The target was a transcriptional repressor from Pseudomonadota.

Target sequence: MNADQLIRHAHGRVTPARTRVLTTLLDAERALTHLEVAERLAPAVALDRVTLYRTLDWLVEQALAHRVAGEDRTWRFNASPGGAPAHHAHFNCTRCGQIFCIEALTPALALQLPPDFHAQQIELSIKGLCAGCNPA

Starting nanobody, numbered sequentially rather than by an antibody scheme: ELQLVESGGGLVQAGGSLTVSCAASGFTFSNAMMHWSRQAPGKERELVATILDDGNTYFADTVKGRFTISRDNAKNTLYLQMNSLKPEDTAMYYCARLKIRFGPKWYWGQGTQVTVSG

Modelled complex:
């Protein structure tokens, strides 16, 4: 499903900003800062900063993207085309600083919560060396 | 359809230099981490160099200081410049990509042979 189809499926208005930003996130192989999104958009049409932030906020509100904070306390964004899973992992590479969302890492964790505690989301943070930074 | 096609291998004297290249298609090359690996006869495949989408590079200790990796995103081409070649560098050299999203998978080219004599 392409960006326009995902936006319509979420009952949103298809706009150039929404399409271009979501397409950039869908095509990325890692989570991107807003500056990195802007840089990847720039050759065609630069969005002003307000429009870019509002577009990213809207995508997160619709669960078409999610945000994660890096070690540098800067938000990064990753596309979530099937909605954010209830359980997912963020792999932080300690050498390059890139953050990878591992959508297929689902509840291998057996958690025992106290009575009347109900989990809505489990977030796993993993630190290590990514494939690019860990030559065999 | 994802394709990685290496070229530029050949016979070179010890101490010489050689550049191999990889033409990539079927994915957004500029967004990808790209790799070179090699396999010598009777040995396991070894990851020798990596270049990230931001241009940062990493090398195996066995080639550090002698090899350079680069990319031309306009031509969808990955390069490995090999200097100060040794007989131990004789191997099939493979262009590689790790696709991370939706089930991580390695993709490899067919390889290009580099033979270092002497």
């Amino acid at each position: 499903m392409n960006a326009d189809q995902l936006i319509r499926h979420a009952h949103g208005r298809v706009t150039p900003a929404r399409t271009r930003v979501l397409t950039t996130l869908l095509d990325a192989e890692r989570a991107l800062t807003h500056l990195e999104v802007a840089e990847r958009l720039a050759p065609a049409v630069a969005l002003d900063r307000v429009t870019l932030y509002r577009t990213l906020d809207w995508l997160v509100e619709q669960a078409l993207a999610h945000r994660v904070a890096g070690e540098d306390r800067t938000w990064r964004f990753n596309a979530s085309p099937g909605g954010a899973p209830a359980h997912h992992a963020h792999f932080n590479c300690t050498r390059c600083g890139q953050i990878f969302c591992i959508e297929a890492l689902t509840p291998a964790l057996a958690l025992q919560l106290p009575p009347d505690f109900h989990a809505q989301q489990i977030e796993l943070s993993i630190k290590g060396l990514c494939a690019g930074c860990n030559p065999a | 359809e994802l394709q990685l096609v290496e070229s530029g291998g050949g016979l070179v004297q010890a101490g010489g230099s050689l550049t191999v290249s990889c033409a990539a298609s079927g994915f957004t090359f500029s967004n990808a981490m790209m790799h070179w690996s090699r396999q010598a006869p009777g040995k396991e495949r070894e990851l020798v160099a990596t270049i990230l989408d931001d241009g940062n590079t990493y090398f195996a200790d066995t080639v550090k200081g002698r090899f350079t990796i680069s990319r031309d995103n306009a031509k969808n081409t990955l390069y490995l410049q090999m200097n100060s070649l040794k007989p131990e560098d004789t191997a099939m050299y493979y262009c590689a990509r790790l696709k991370i999203r939706f089930g991580p998978k390695w993709y490899w080219g067919q390889g290009t042979q580099v033979t270092v004599s002497g």

All structures and binding outcomes described here were computed, not measured.

## Candidate 1: T28N

With T28N in CDR1, binding to the target was predicted to be poorer. The threonine had hydrogen-bonded to target D27 and rested against it, whereas the variant could not be placed reliably. A compact, branched side chain may have fitted that aspartate better. The starting design remained the parent.

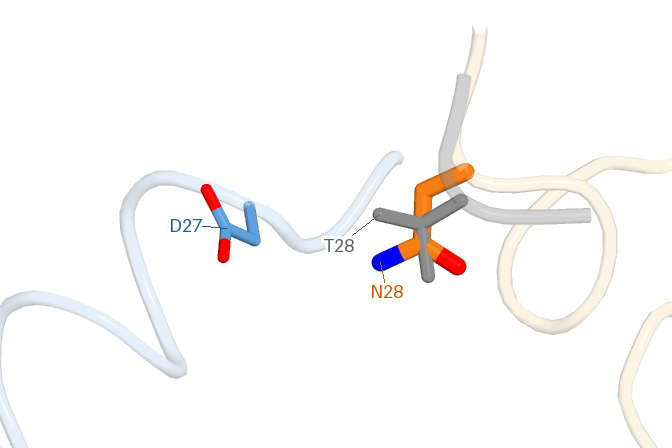
T28N beside target D27, with the old side chain in gray, the new one in orange and the target in blue. Each close-up shows one of several predicted models, with close polar atoms joined by dashes; the description keeps to bonds found in a majority of the models.

## Candidate 2: F59Y

As far as predicted binding went, F59Y in CDR2 was neutral. The phenylalanine only grazed target P135, and the tyrosine made no lasting contact, so little seemed to be at stake. The substitution was not kept.

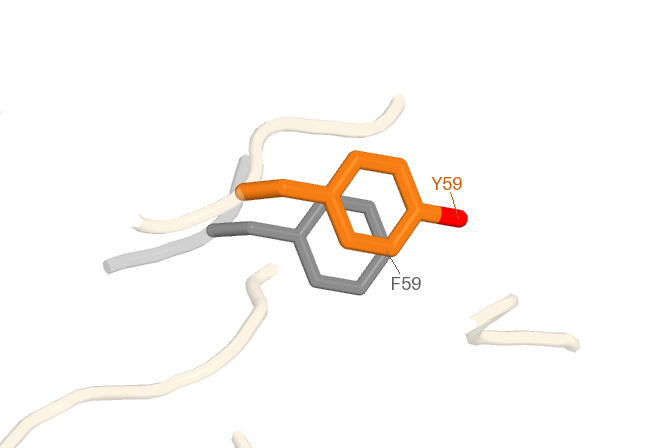
F59Y, with no target residue near enough to be drawn.

## Candidate 3: W106M

Modelled binding worsened with W106M in CDR3, and the parent stood. The tryptophan merely brushed target A131, yet the variant had no dependable binding mode. So marginal a contact did not explain the loss, although the large ring may have supported the loop itself.

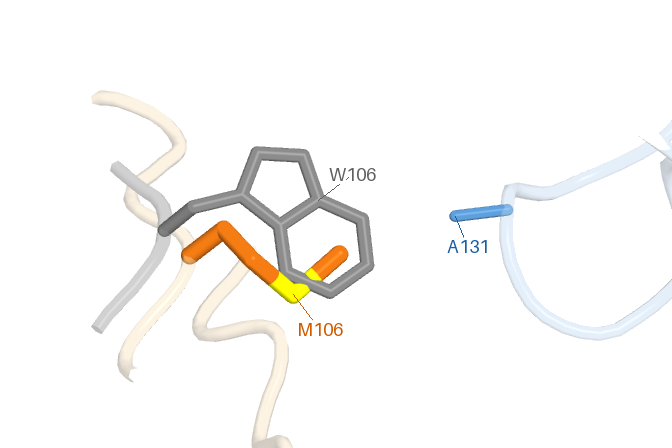
W106M near target A131.

## Candidate 4: F59M

When F59M was made, binding was expected to be comparable. Methionine, like tyrosine, gave up the faint contact with target P135, again suggesting that this CDR2 position contributed little. The parent was unchanged.

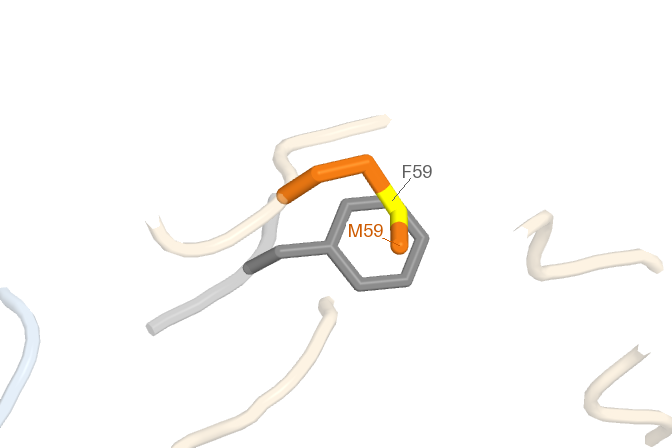
F59M, with no target residue within drawing range.

## Candidate 5: D53L

For predicted binding, D53L in CDR2 was detrimental, and it was dropped. The aspartate had formed salt bridges with target R30 and R40 and a hydrogen bond with target Q98. Leucine is similar in shape but can make none of these, which probably explained why the variant found no convincing position.

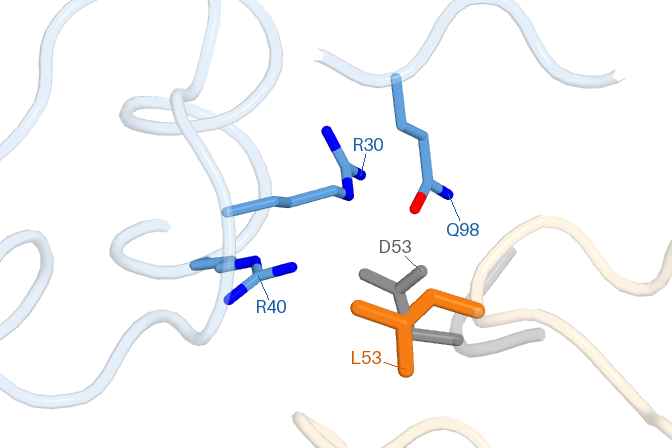
D53L laid onto the parent's pose, with target R30, R40 and Q98.

## Candidate 6: I100V/G103D

Computed binding improved with I100V/G103D in CDR3. Valine preserved the isoleucine's packing against target F100 and added a hydrogen bond from its backbone to target E29, against which binder R101 now also packed. Binder position 103 made no persistent contact as either glycine or aspartate.

The smaller valine may have let the loop settle closer, or the aspartate may have restrained a flexible backbone, but the two effects were not separated. This candidate became the parent.

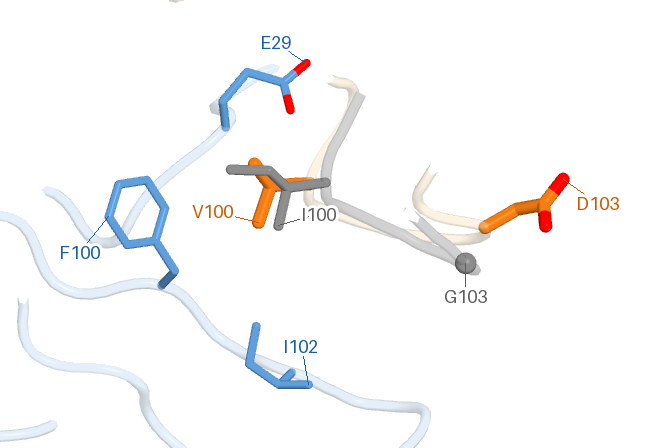
I100V/G103D with target E29, F100 and I102.

## Candidate 7: R101F

With R101F in CDR3, binding was predicted to be far poorer. The arginine had lain against target E29 and C101, hydrogen-bonded to the backbone of target A79 and formed a salt bridge with target E103. Phenylalanine offers bulk without charge or side-chain donors, a plausible reason why no reliable complex emerged. The parent was retained.

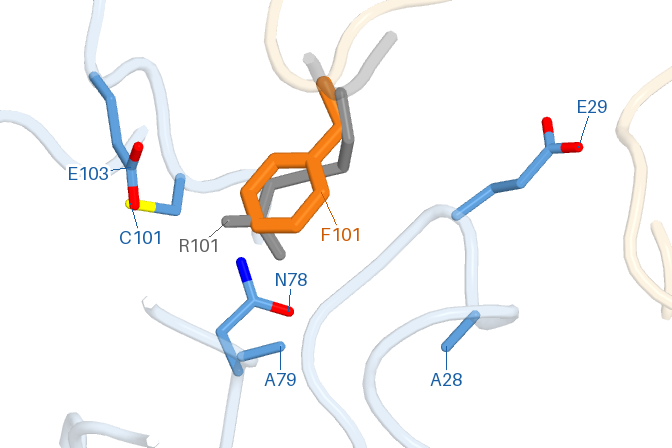
R101F among target E29, A79, C101 and E103.

## Candidate 8: N31L/R97K

In terms of modelled binding, N31L/R97K was strongly detrimental and was discarded. In CDR1, N31 had hydrogen-bonded to target R40 and to both the side chain and backbone of target D27. In CDR3, R97 had formed a salt bridge with target E29.

The variant's placement was uncertain. Leucine lacks the amide, and lysine keeps the charge with less reach and different geometry, so either or both could have been responsible.

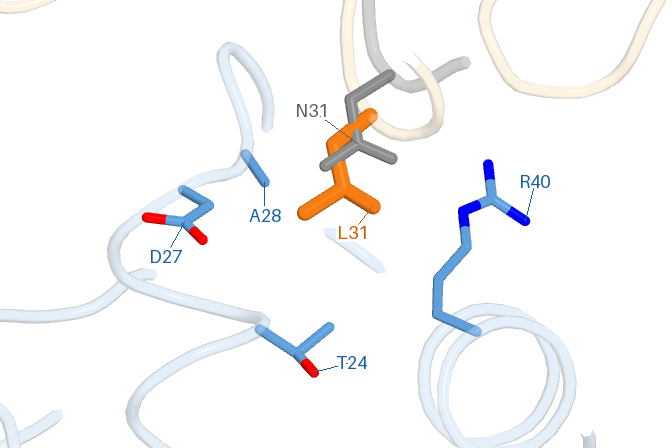
N31L with target T24, D27, A28 and R40.

## Candidate 9: N31F

Predicted binding held with N31F. The asparagine's hydrogen bonds gave way to packing of the ring against target T24, D27 and R40. A broad, flat surface apparently compensated for the polar contacts, so those bonds did not seem indispensable. The parent kept N31.

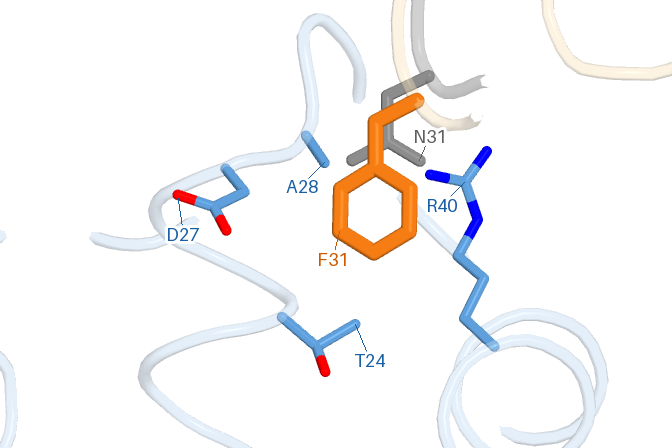
N31F beside target T24, D27, A28 and R40.

## Candidate 10: D53Q

When D53Q was made, binding was expected to be much poorer, and the parent stood. The aspartate's links to target R30, R40 and Q98 gave way to a poorly defined complex. Glutamine can still hydrogen-bond but is neutral and longer. Taken with D53L, this suggested that the two arginines needed a negative charge at the proper distance.

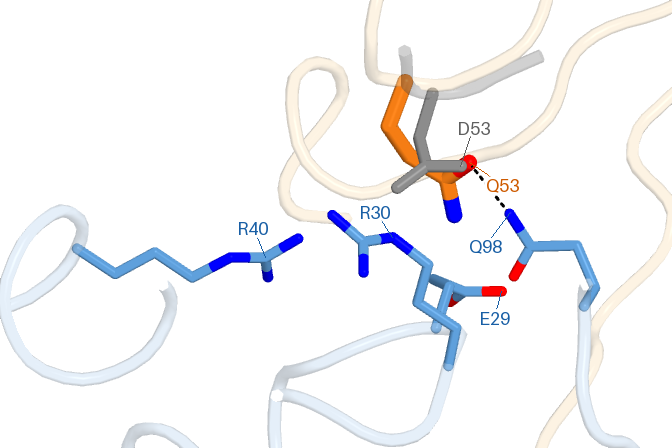
D53Q with target E29, R30, R40 and Q98.

## Candidate 11: N56R

As far as computed binding went, N56R in CDR2 was beneficial. The asparagine had not engaged the target consistently, whereas arginine lay against target C96 and hydrogen-bonded to its backbone. Nearby, binder D54 gained a hydrogen bond to target Q98. No salt bridge appeared, so reach and hydrogen bonding probably mattered more than charge pairing. This candidate became the parent.

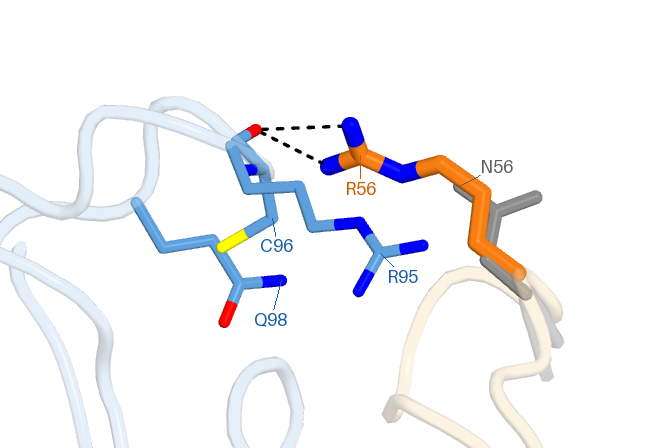
N56R beside target R95, C96 and Q98.

## Candidate 12: R56N/V100T

Modelled binding held with R56N/V100T. The binder lost its contacts from position 56 to target C96 and from D54 to target Q98. Threonine retained the valine's interactions with target E29 and F100 and added a hydrogen bond to the E29 backbone. Elsewhere, binder L47 formed a main-chain hydrogen bond with target A136, while binder K64 approached the like-charged target R95.

Gains and losses may have cancelled, but V100T was never tested alone. Neither substitution was carried forward.

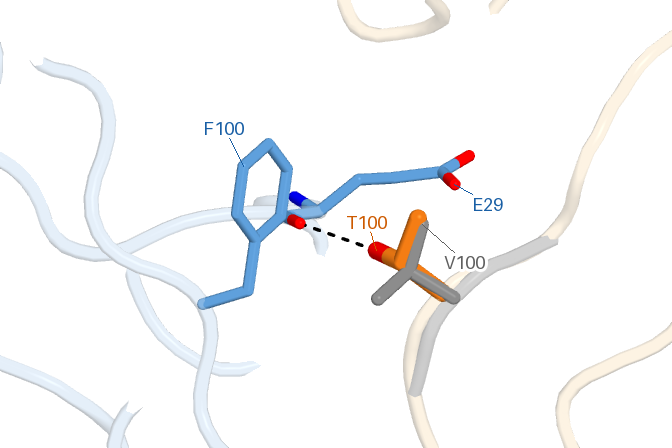
V100T with target E29 and F100.

## Candidate 13: N31S/R101S

With N31S/R101S, binding was predicted to be far poorer, and no trustworthy pose was obtained. Serine was probably too short to reproduce either the bonds from binder N31 to target D27 and R40 or those from binder R101 to target A79 and E103. The earlier R101F result made the arginine a likely contributor, without clearing N31S. The parent was unchanged.

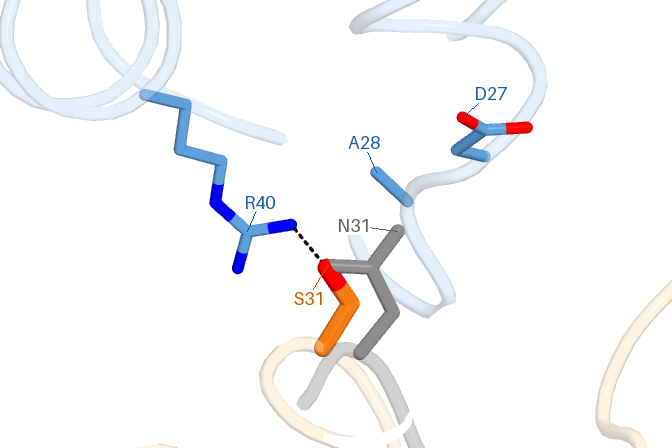
N31S near target D27, A28 and R40.

## Candidate 14: D53I/R97T

For expected binding, D53I/R97T was severely detrimental and was set aside. It removed the charges that paired binder D53 with target R30 and R40, and binder R97 with target E29. The variant could not be positioned with confidence. That agreed with the other D53 replacements, but left the separate cost of R97T unknown.

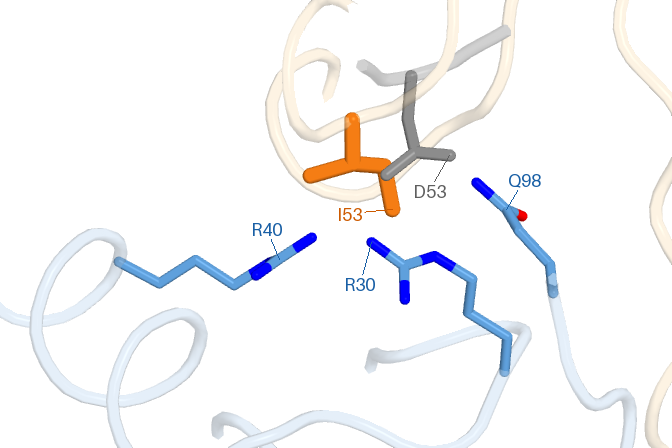
D53I with target R30, R40 and Q98.

## Candidate 15: Y58N

Predicted binding improved with Y58N in CDR2. The tyrosine had leaned on target R95 and C133. Asparagine instead hydrogen-bonded to target R95 and the backbone of target G132, and packed against target P135. Binder M33 and L52 also gained packing against target A131 and G132, respectively.

The small amide seemed to suit these exposed polar groups while letting its neighbours draw closer. This candidate became the parent.

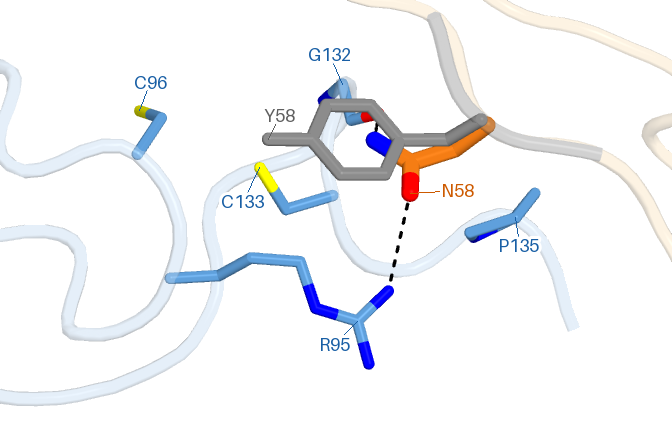
Y58N among target R95, G132, C133 and P135.

## Candidate 16: F102M

When F102M was made in CDR3, binding was expected to be comparable. Phenylalanine had packed against target P81 and E103, with a backbone hydrogen bond to the latter; methionine kept only the E103 packing. Binder V100 lost its packing against target F100, as did binder R101 against target E29 and C101.

In apparent compensation, binder R101 gained a main-chain hydrogen bond with target E103, and binder M33 reached target G132. The parent kept F102.

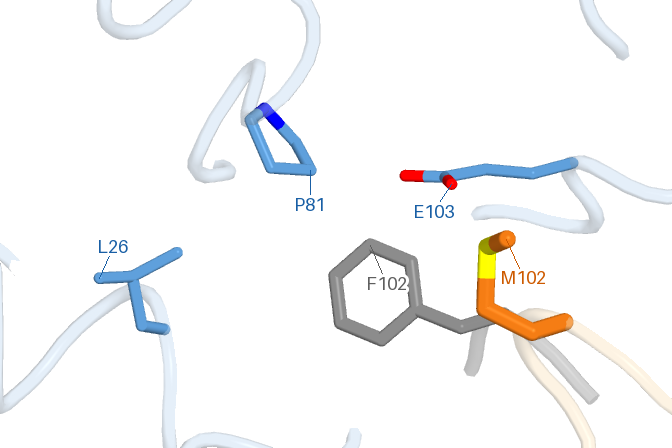
F102M with target L26, P81 and E103.

## Candidate 17: N58Y/F59Y

As far as modelled binding went, N58Y/F59Y was detrimental and was not adopted. Binder Y58 returned to packing against target R95 and C133 at the expense of the asparagine's hydrogen bonds, and Y59 made no stable contact. Binder T50 gained a bond to the target G132 backbone and binder W106 packed against target A131, but binder R101 lost target C101 and binder F102 lost its backbone bond to target E103.

Since F59Y alone had been neutral in an earlier parent, reversing Y58N was the likelier cause.

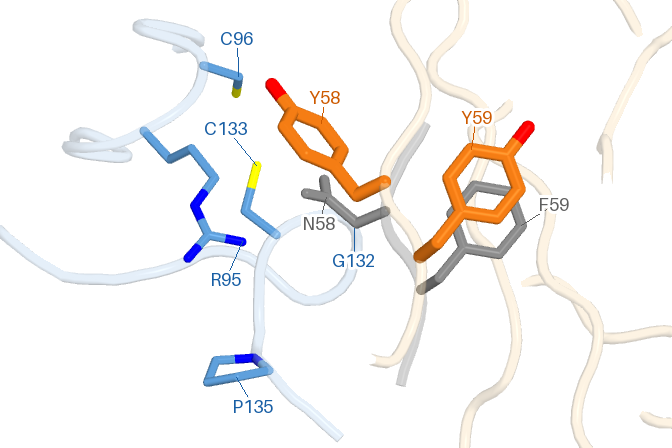
N58Y/F59Y with target R95, G132, C133 and P135.

## The resulting design

Candidate 15 was the best overall, carrying N56R/Y58N/I100V/G103D. It was predicted to bind far better than the starting design, with moderate confidence in its modelled interface.

Final sequence: ELQLVESGGGLVQAGGSLTVSCAASGFTFSNAMMHWSRQAPGKERELVATILDDGRTNFADTVKGRFTISRDNAKNTLYLQMNSLKPEDTAMYYCARLKVRFDPKWYWGQGTQVTVSG

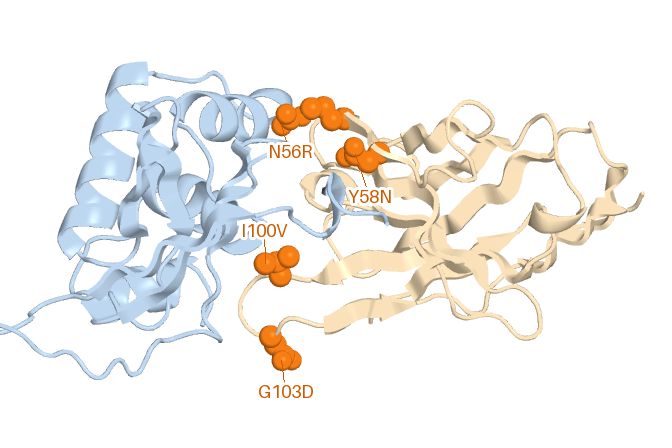
The final complex, with the target in pale blue, the binder in pale orange and the side chains that differ from the start as orange spheres.

The predictions favored a binder anchored by charge: an aspartate at 53 facing target R30 and R40, and an arginine at 101 reaching target A79 and E103. Binder R97 supplied a further salt bridge to target E29, although its importance was never isolated.

Around these anchors, they favored a long hydrogen-bond donor at binder position 56 for the target C96 backbone, and a small amide at 58 for target R95 and G132. A compact, branched residue at binder position 100 suited target F100, with valine's benefit seen only alongside G103D. Binder position 31 accepted an amide or an aromatic ring, while 59 and 102 tolerated the bulky alternatives tried.

The predictions argued against neutralizing binder D53 or R101, restoring tyrosine at 58, or exchanging T28 for asparagine. They also favored keeping W106, even though it made little contact with the target.